User: I'd like to understand what makes a nanobody better against one target: a polymerase nucleotidyl transferase domain-containing protein from unclassified Halobacteriales. Here are the sequences.

Target: MNDRVIRRACEAIDDIAARHALAIERIVVFGSYTREDDDETSDLDVVVVSPDWADETDRYARPIPLLLKWPREELPVPDIVPLTPEEFERRSNEEHDIVRTAVRTGLTVEP

Starting nanobody: QVQLVESGGGSAQPGGSLRLSCAVSGSISSKALLGWFRQAPGKQRELVARIAAAGDGTNYADSVKGRFTISRDNGWNTVYLQSNSLKPEDSAVYYCNVAIRRSVFGRAENYWGQGTQVTVSS

A model of the two together, with the target as the first chain:
Amino acid sequence: MNDRVIRRACEAIDDIAARHALAIERIVVFGSYTREDDDETSDLDVVVVSPDWADETDRYARPIPLLLKWPREELPVPDIVPLTPEEFERRSNEEHDIVRTAVRTGLTVEP
Amino acid sequence: QVQLVESGGGSAQPGGSLRLSCAVSGSISSKALLGWFRQAPGKQRELVARIAAAGDGTNYADSVKGRFTISRDNGWNTVYLQSNSLKPEDSAVYYCNVAIRRSVFGRAENYWGQGTQVTVSS
């Protein structure tokens, strides 16, 4: 379990988001970083939920501010799933959706 | 223990301008977000503009981009919304907001002003 890395990654998301006036509703860390015995080669998988992305339908544009400022020398670069609250609610309730799996098996960090 | 007092609301003609001010008292963190929301009758409160307490970050609703400008003074004492090219659909009660996030991953605390009415003639 990489609790220190997870905490620091969530703090980095919060810090970068605040500097860009991006409201963060929820962060869910999932995948190999949440497993006890699989942490050396792992991608950091993170669902990030923001109401401010309702006007940004290009999902590839959503995480750019976070990725440009990411502290790469200190933390693994995250794979971000950038959702609006409405998308998060819908996908969290869809059978076989990775977001539902992330919510059920991941670590939720409220902002 | 953050208190917010809006001023500058009133009536305007289409195409006119109003400058809203929000006096902020109390302690806020450098991670705080300061902003303006609005609520028209029968509608939910919606974001108009937000500015970071530190740095230069801003965020605007699409409906006001290019027409409204949010700003603040150096000490977080006052948040401004310069509202230009006003339209009848901008008529609403405008609320100042401060959202403060705790570093211990608690929920954001939201503080709201009393609201100030903006009315744009149709």

How does the starting design sit?

Model: First, a caution: every structure and every binding effect we discuss is computed, and none has been measured. In the model, all three CDR loops touch a target surface rich in acidic residues. From CDR1, the binder's K31 forms a salt bridge with the target's D15, and L33 packs against A18, A21 and A23. From CDR2, R50 pairs with the target's D52 and rests on A21, N59 hydrogen-bonds to D52, and the backbone of G57 bonds to the backbone of R19. From CDR3, R101 pairs with the target's D14, R107 pairs with E110, and F105 sits against R7, C10 and V109. One awkward spot is the binder's D62, which lies close to the target's D55, another negative charge.

User: Take a mutant with two edits, G to D at position 57 and R to K at position 107. What happens?

Model: It ranks lower than the starting design, which remains the best design so far. G57 offers a backbone hydrogen bond to the target's R19, and R107 a salt bridge to E110. The mutant's own contacts are not predicted clearly enough to read. K107 keeps the positive charge, so the contacts don't explain the drop, and the two edits can't be separated.

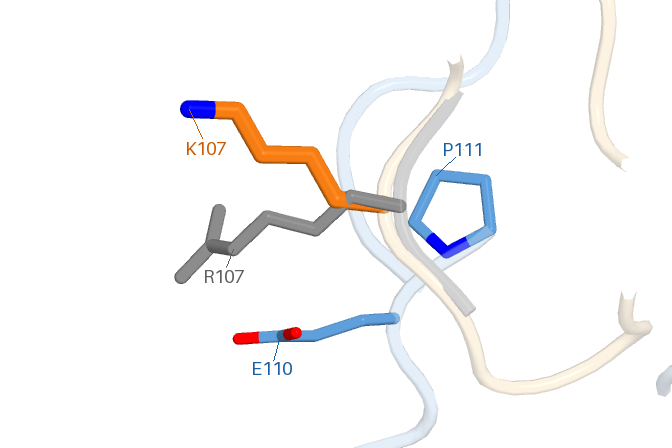
R107K, laid onto the earlier design's pose, near the target's E110 and P111; the old side chain is gray, the new one orange and the target's residues blue. The close-ups each come from a single predicted structure, whose polar contacts are dashed; the text goes by what most predictions agree on, which may be fewer bonds.

User: Next, a single edit in CDR3: R to Q at position 101.

Model: This edit is predicted to destabilize the complex, so R101 stays. Arginine there forms a salt bridge with the target's D14. Glutamine is polar but uncharged, so a likely reason is the loss of that charge pairing, although the mutant's modelled contacts are too uncertain to confirm it.

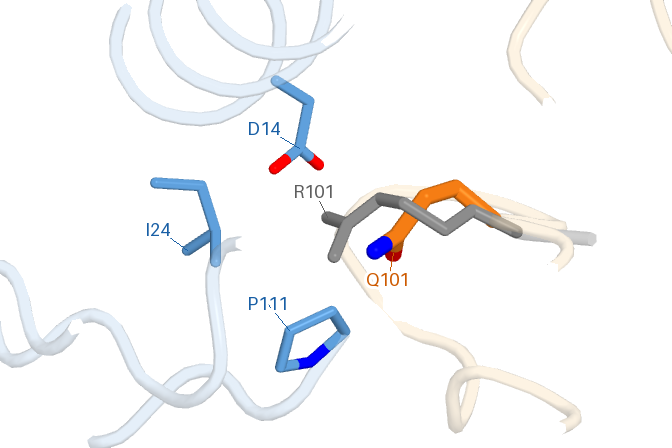
R101Q beside the target's D14, I24 and P111.

User: And a mutant with R to L at position 101 together with F to Y at position 105?

Model: Predicted affinity decreases, and neither edit is kept. Leucine cannot pair with the target's D14 as R101 does, which probably hurts. F105, which packs on the target's R7, C10 and V109, changes at the same time, so the blame can't be assigned from this mutant, whose new contacts are again unclear.

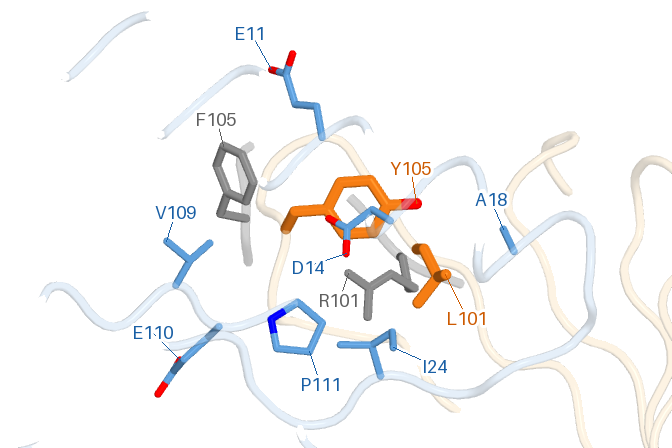
R101L and F105Y, laid onto the earlier design's pose, with the target's D14, I24, V109 and E110 among the residues drawn.

User: What about R to K at position 101 alone?

Model: It scores level with the best design so far, which is left unchanged. K101 keeps the salt bridge to the target's D14 and also packs against it. Both side chains are positively charged, which probably explains why one can stand in for the other.

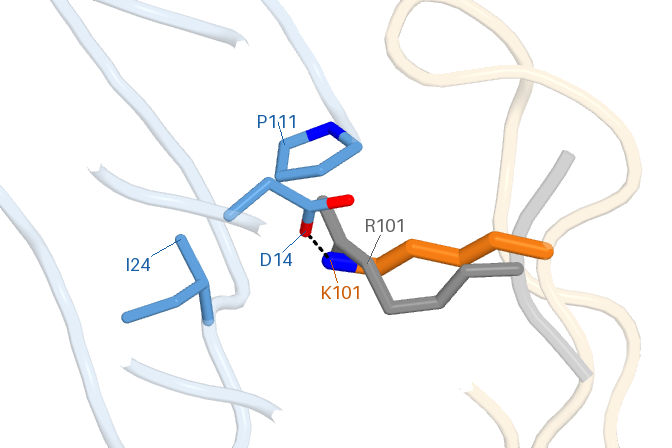
R101K facing the target's D14, with I24 and P111 nearby.

User: Moving to CDR2, how does R to Y at position 50 do?

Model: It scores below the best design so far and is dropped. R50 packs on the target's A21 and holds a salt bridge with D52. Tyrosine brings an aromatic ring but no positive charge, so losing the partner for D52 is a plausible cause. Where Y50 itself settles is not clear from the model.

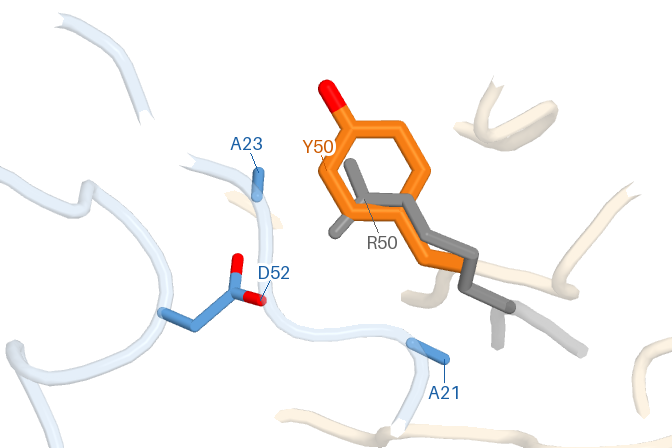
R50Y near the target's A21, A23 and D52.

User: Back to position 101, this time R to E.

Model: The edit is predicted to destabilize the complex, and R101 is retained. It replaces a positive charge with a negative one opposite the target's D14, so repulsion between like charges is the natural inference. The mutant's contacts can't be read with any confidence.

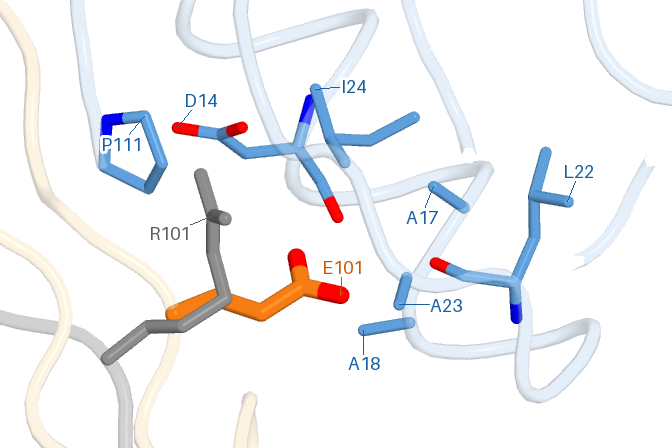
R101E near the target's D14, with A18, A23 and I24 among the other residues drawn.

User: Now two CDR2 edits together, A to S at position 54 and N to H at position 59.

Model: This pair is predicted to stabilize the complex, and both edits are carried forward in a new best design so far. N59 hydrogen-bonds to the target's D52, whereas H59 packs against that same residue. Position 54 makes only slight contact with the target's R19 before and after. The larger, aromatic histidine may help by covering more of D52, but the edits were not tested apart. Elsewhere, F105 loses its packing on C10.

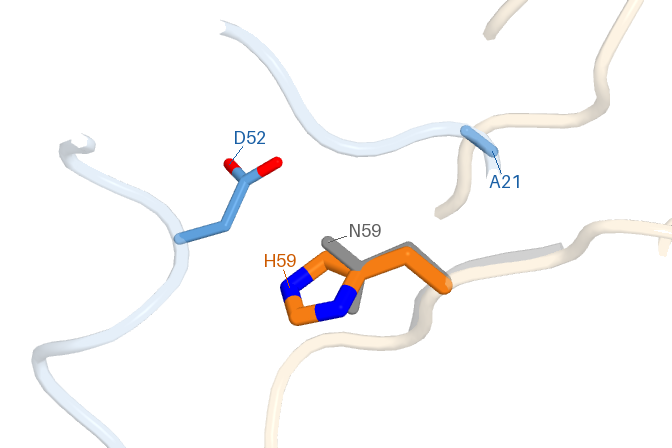
N59H against the target's A21 and D52.

User: On that background, try R to I at position 101 with R to A at position 107.

Model: The mutant ranks far lower, and the best design so far stands. R101 pairs with the target's D14 and packs on P111, while R107 now makes only marginal contact with P111. Isoleucine has no charge to offer D14, a likely part of the problem. The share due to A107 is unknown, and the new contacts are unresolved.

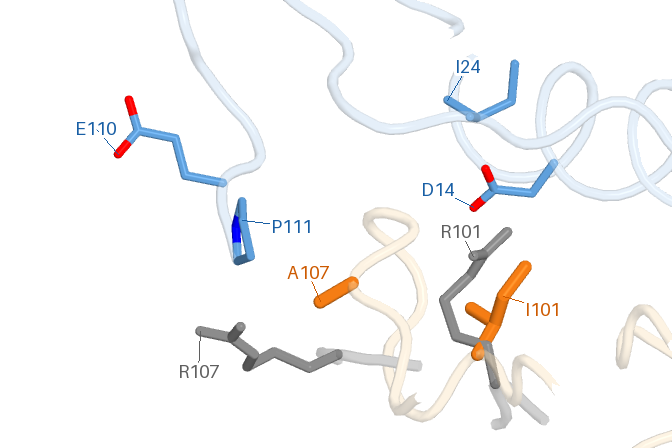
R101I and R107A near the target's D14, I24, E110 and P111.

User: What does A to F at position 99 do?

Model: Predicted affinity increases, and F99 joins the best design so far. A99 has no steady contact with the target, but F99 packs on the target's A23 and I24. A large nonpolar ring covering nonpolar residues is a reasonable explanation. Other contacts shift too: L33 reaches the target's L22, R50 packs on D52, and R101 gains a hydrogen bond to the backbone of I24. In exchange, A52 stops packing on R19, and R101 on P111.

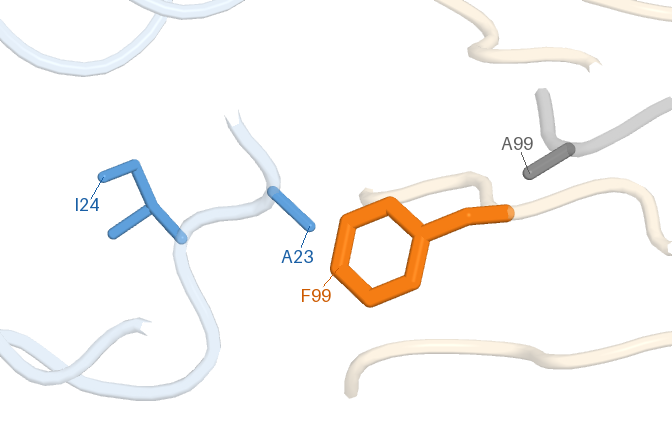
A99F against the target's A23 and I24.

User: Now R to K at position 101 combined with R to P at position 107.

Model: This mutant scores above the best design so far and replaces it, so K101 and P107 are both kept. The contacts don't explain the gain. K101 preserves the salt bridge to the target's D14 and the hydrogen bond to the backbone of I24, and position 107 has no steady target contact with either residue. Which edit helps remains open.

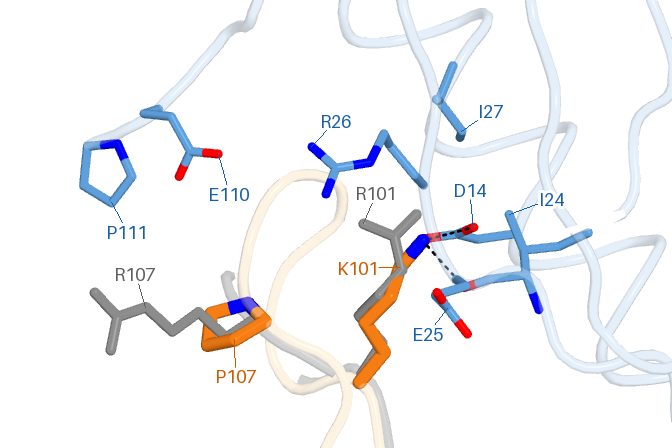
R101K and R107P, with the target's D14, I24, E110 and P111 among the residues drawn.

User: How about F to Y at position 105 by itself?

Model: It ranks about equal to the best design so far, so F105 remains. The phenylalanine packs on the target's C10, V109 and E110; the tyrosine packs on R7 and V109. Both are aromatic and of similar size, which may be why the swap is tolerated.

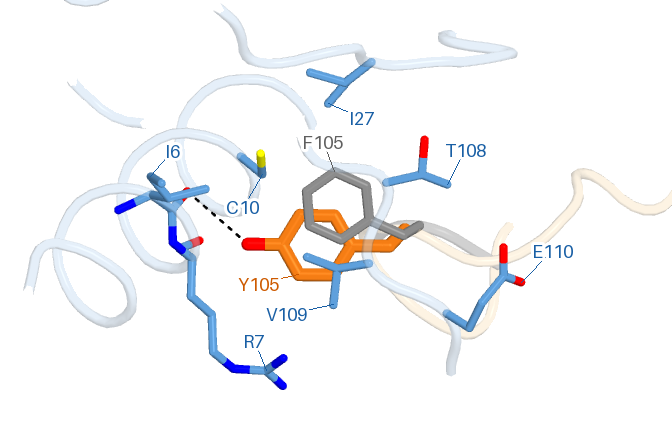
F105Y among the target's R7, C10, V109 and E110, with neighbouring residues also drawn.

User: And F to R at position 99 plus F to V at position 105?

Model: The pair is predicted to destabilize the complex, and both phenylalanines stay. R99 still packs on the target's A23 and adds a hydrogen bond to the backbone of I24, yet V105 only grazes V109, E110 and P111. Valine is smaller than phenylalanine, so poorer filling at 105 may contribute. Contacts also move elsewhere: L33 loses L22 and L47 loses D52, while A52 regains R19 and D62 packs on D55. The two edits can't be untangled.

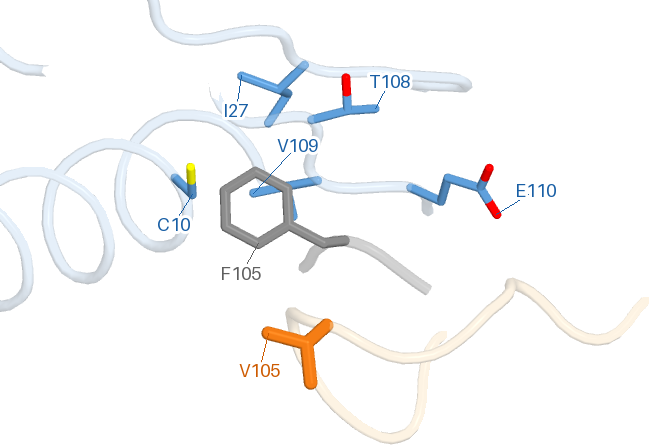
F105V near the target's C10, V109 and E110, with I27 and T108 also drawn.

User: Next, S to D at position 103.

Model: Predicted affinity increases, and D103 enters the best design so far. S103 has no steady contact with the target, whereas D103 forms a salt bridge with the target's R7. Opposite charges meeting is the simplest explanation. The binder's D62 also comes to pack on D55.

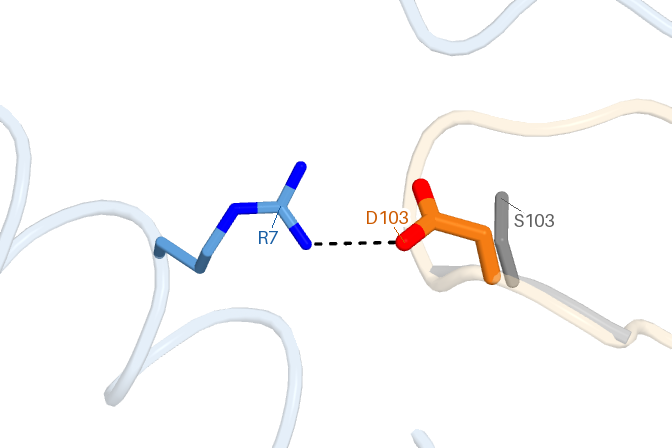
S103D reaching the target's R7.

User: In CDR1, what about K to N at position 31?

Model: The mutant is predicted to bind about as well as the best design so far, and K31 is left in place. That happens even though the salt bridge between K31 and the target's D15 disappears and N31 only brushes A18. It seems this particular charge pair adds little to the prediction.

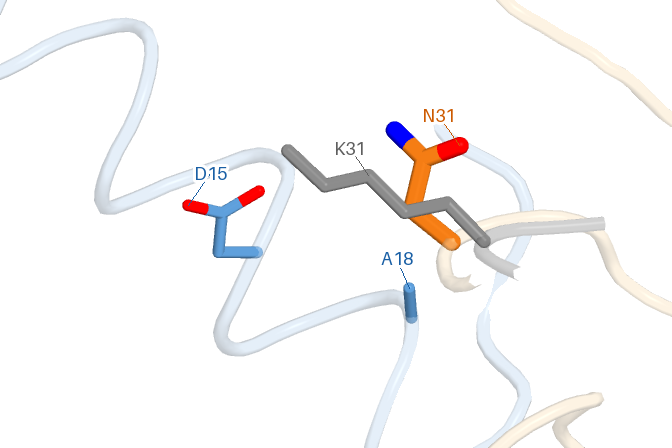
K31N near the target's D15 and A18.

User: Position 105 again, F to L.

Model: It scores below the best design so far, and F105 is kept. The phenylalanine packs on the target's R7, C10 and V109; L105 touches those residues and I27 only lightly. Leucine is nonpolar too, so hydrophobic character alone doesn't seem to be enough here, and the broad aromatic ring probably matters.

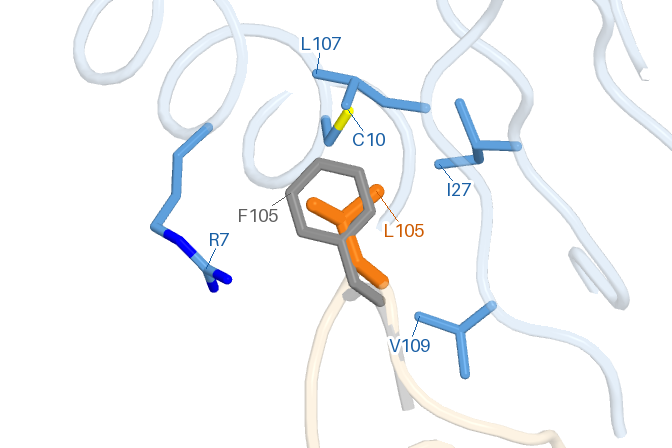
F105L near the target's R7, C10, I27 and V109.

User: And F to R at position 99 with G to N at position 106?

Model: This mutant ranks far lower, so neither edit is adopted. The contacts don't readily explain so large a fall. R99 packs on the target's A23 and hydrogen-bonds to the backbone of I24, and N106 makes slight contact with E110 where G106 has no steady one. A52 and the backbone of G57 both regain R19, and K101 packs on D14. Against that, L33 loses L22, L47 loses D52, and R50 loses A23. The edits share the result, with no way to divide it.

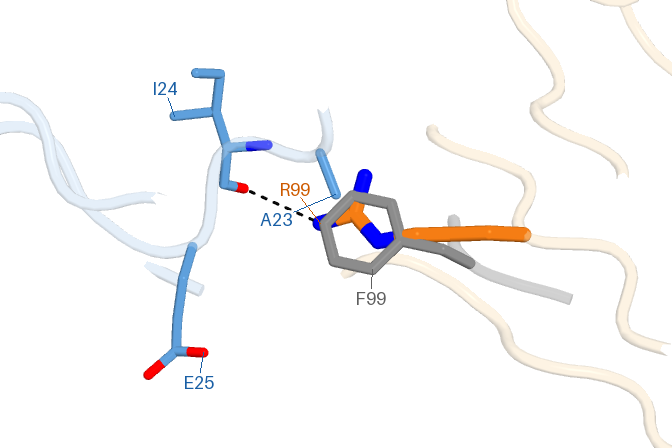
F99R near the target's A23, I24 and E25.

User: Which design comes out on top, and how does it sit?

Model: The best overall is the design that gained S103D. It also carries A54S, N59H, A99F, R101K and R107P, and it ranks far higher than the start.

Final design: QVQLVESGGGSAQPGGSLRLSCAVSGSISSKALLGWFRQAPGKQRELVARIAASGDGTHYADSVKGRFTISRDNGWNTVYLQSNSLKPEDSAVYYCNVFIKRDVFGPAENYWGQGTQVTVSS

Its interface is predicted with confidence. R50 and K101 pair with the target's D52 and D14, and D103 pairs with R7. H59 packs on A21 and D52 and hydrogen-bonds to the backbone of D52. F99 covers A23, L33 lies across A18, A21, L22 and A23, and F105 packs on R7, C10 and V109, with V104 beside it on C10 and E11. D62 still sits near the like charge of D55, though its backbone hydrogen-bonds to that residue.

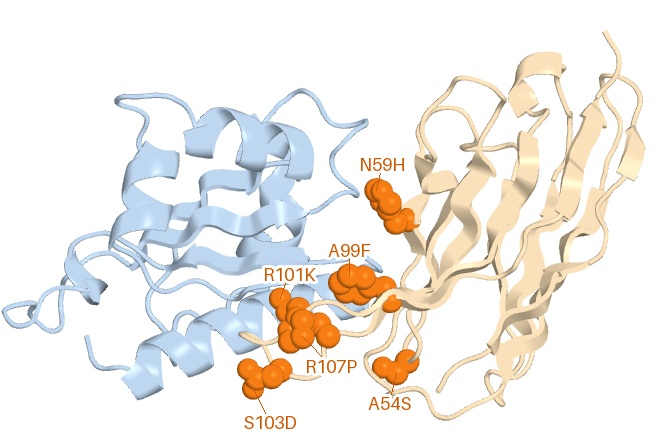
The whole final complex, with the target in pale blue, the binder in pale orange, and the side chains that differ from the start as orange spheres.

User: So what does this target want from a binder?

Model: The predictions favor positive charge where the target is acidic. Position 101 needs lysine or arginine opposite D14: the neutral glutamine and the negative glutamate both rank lower on their own, and leucine and isoleucine do so in paired mutants. Position 50 favors arginine facing D52, since tyrosine ranks lower. Not every salt bridge counts equally, though, because K31 can become asparagine with little predicted change.

They also favor aromatic side chains at two CDR3 positions. At 105, phenylalanine and tyrosine score alike, while leucine scores lower, as does valine in a paired mutant. At 99, phenylalanine improves on alanine; arginine appears only in mutants that rank lower, each with a second edit. Position 103 favors aspartate, where the target offers a positive partner in R7.

Some lessons stay tentative. Histidine at 59 arrived with A54S, and proline at 107 with R101K, so neither has earned credit alone. G57D and G106N were tried only in losing pairs, which makes them doubtful rather than excluded. What to avoid is clearer: removing the positive charge at 50 or 101, placing a negative one opposite D14, or shrinking the aromatic at 105.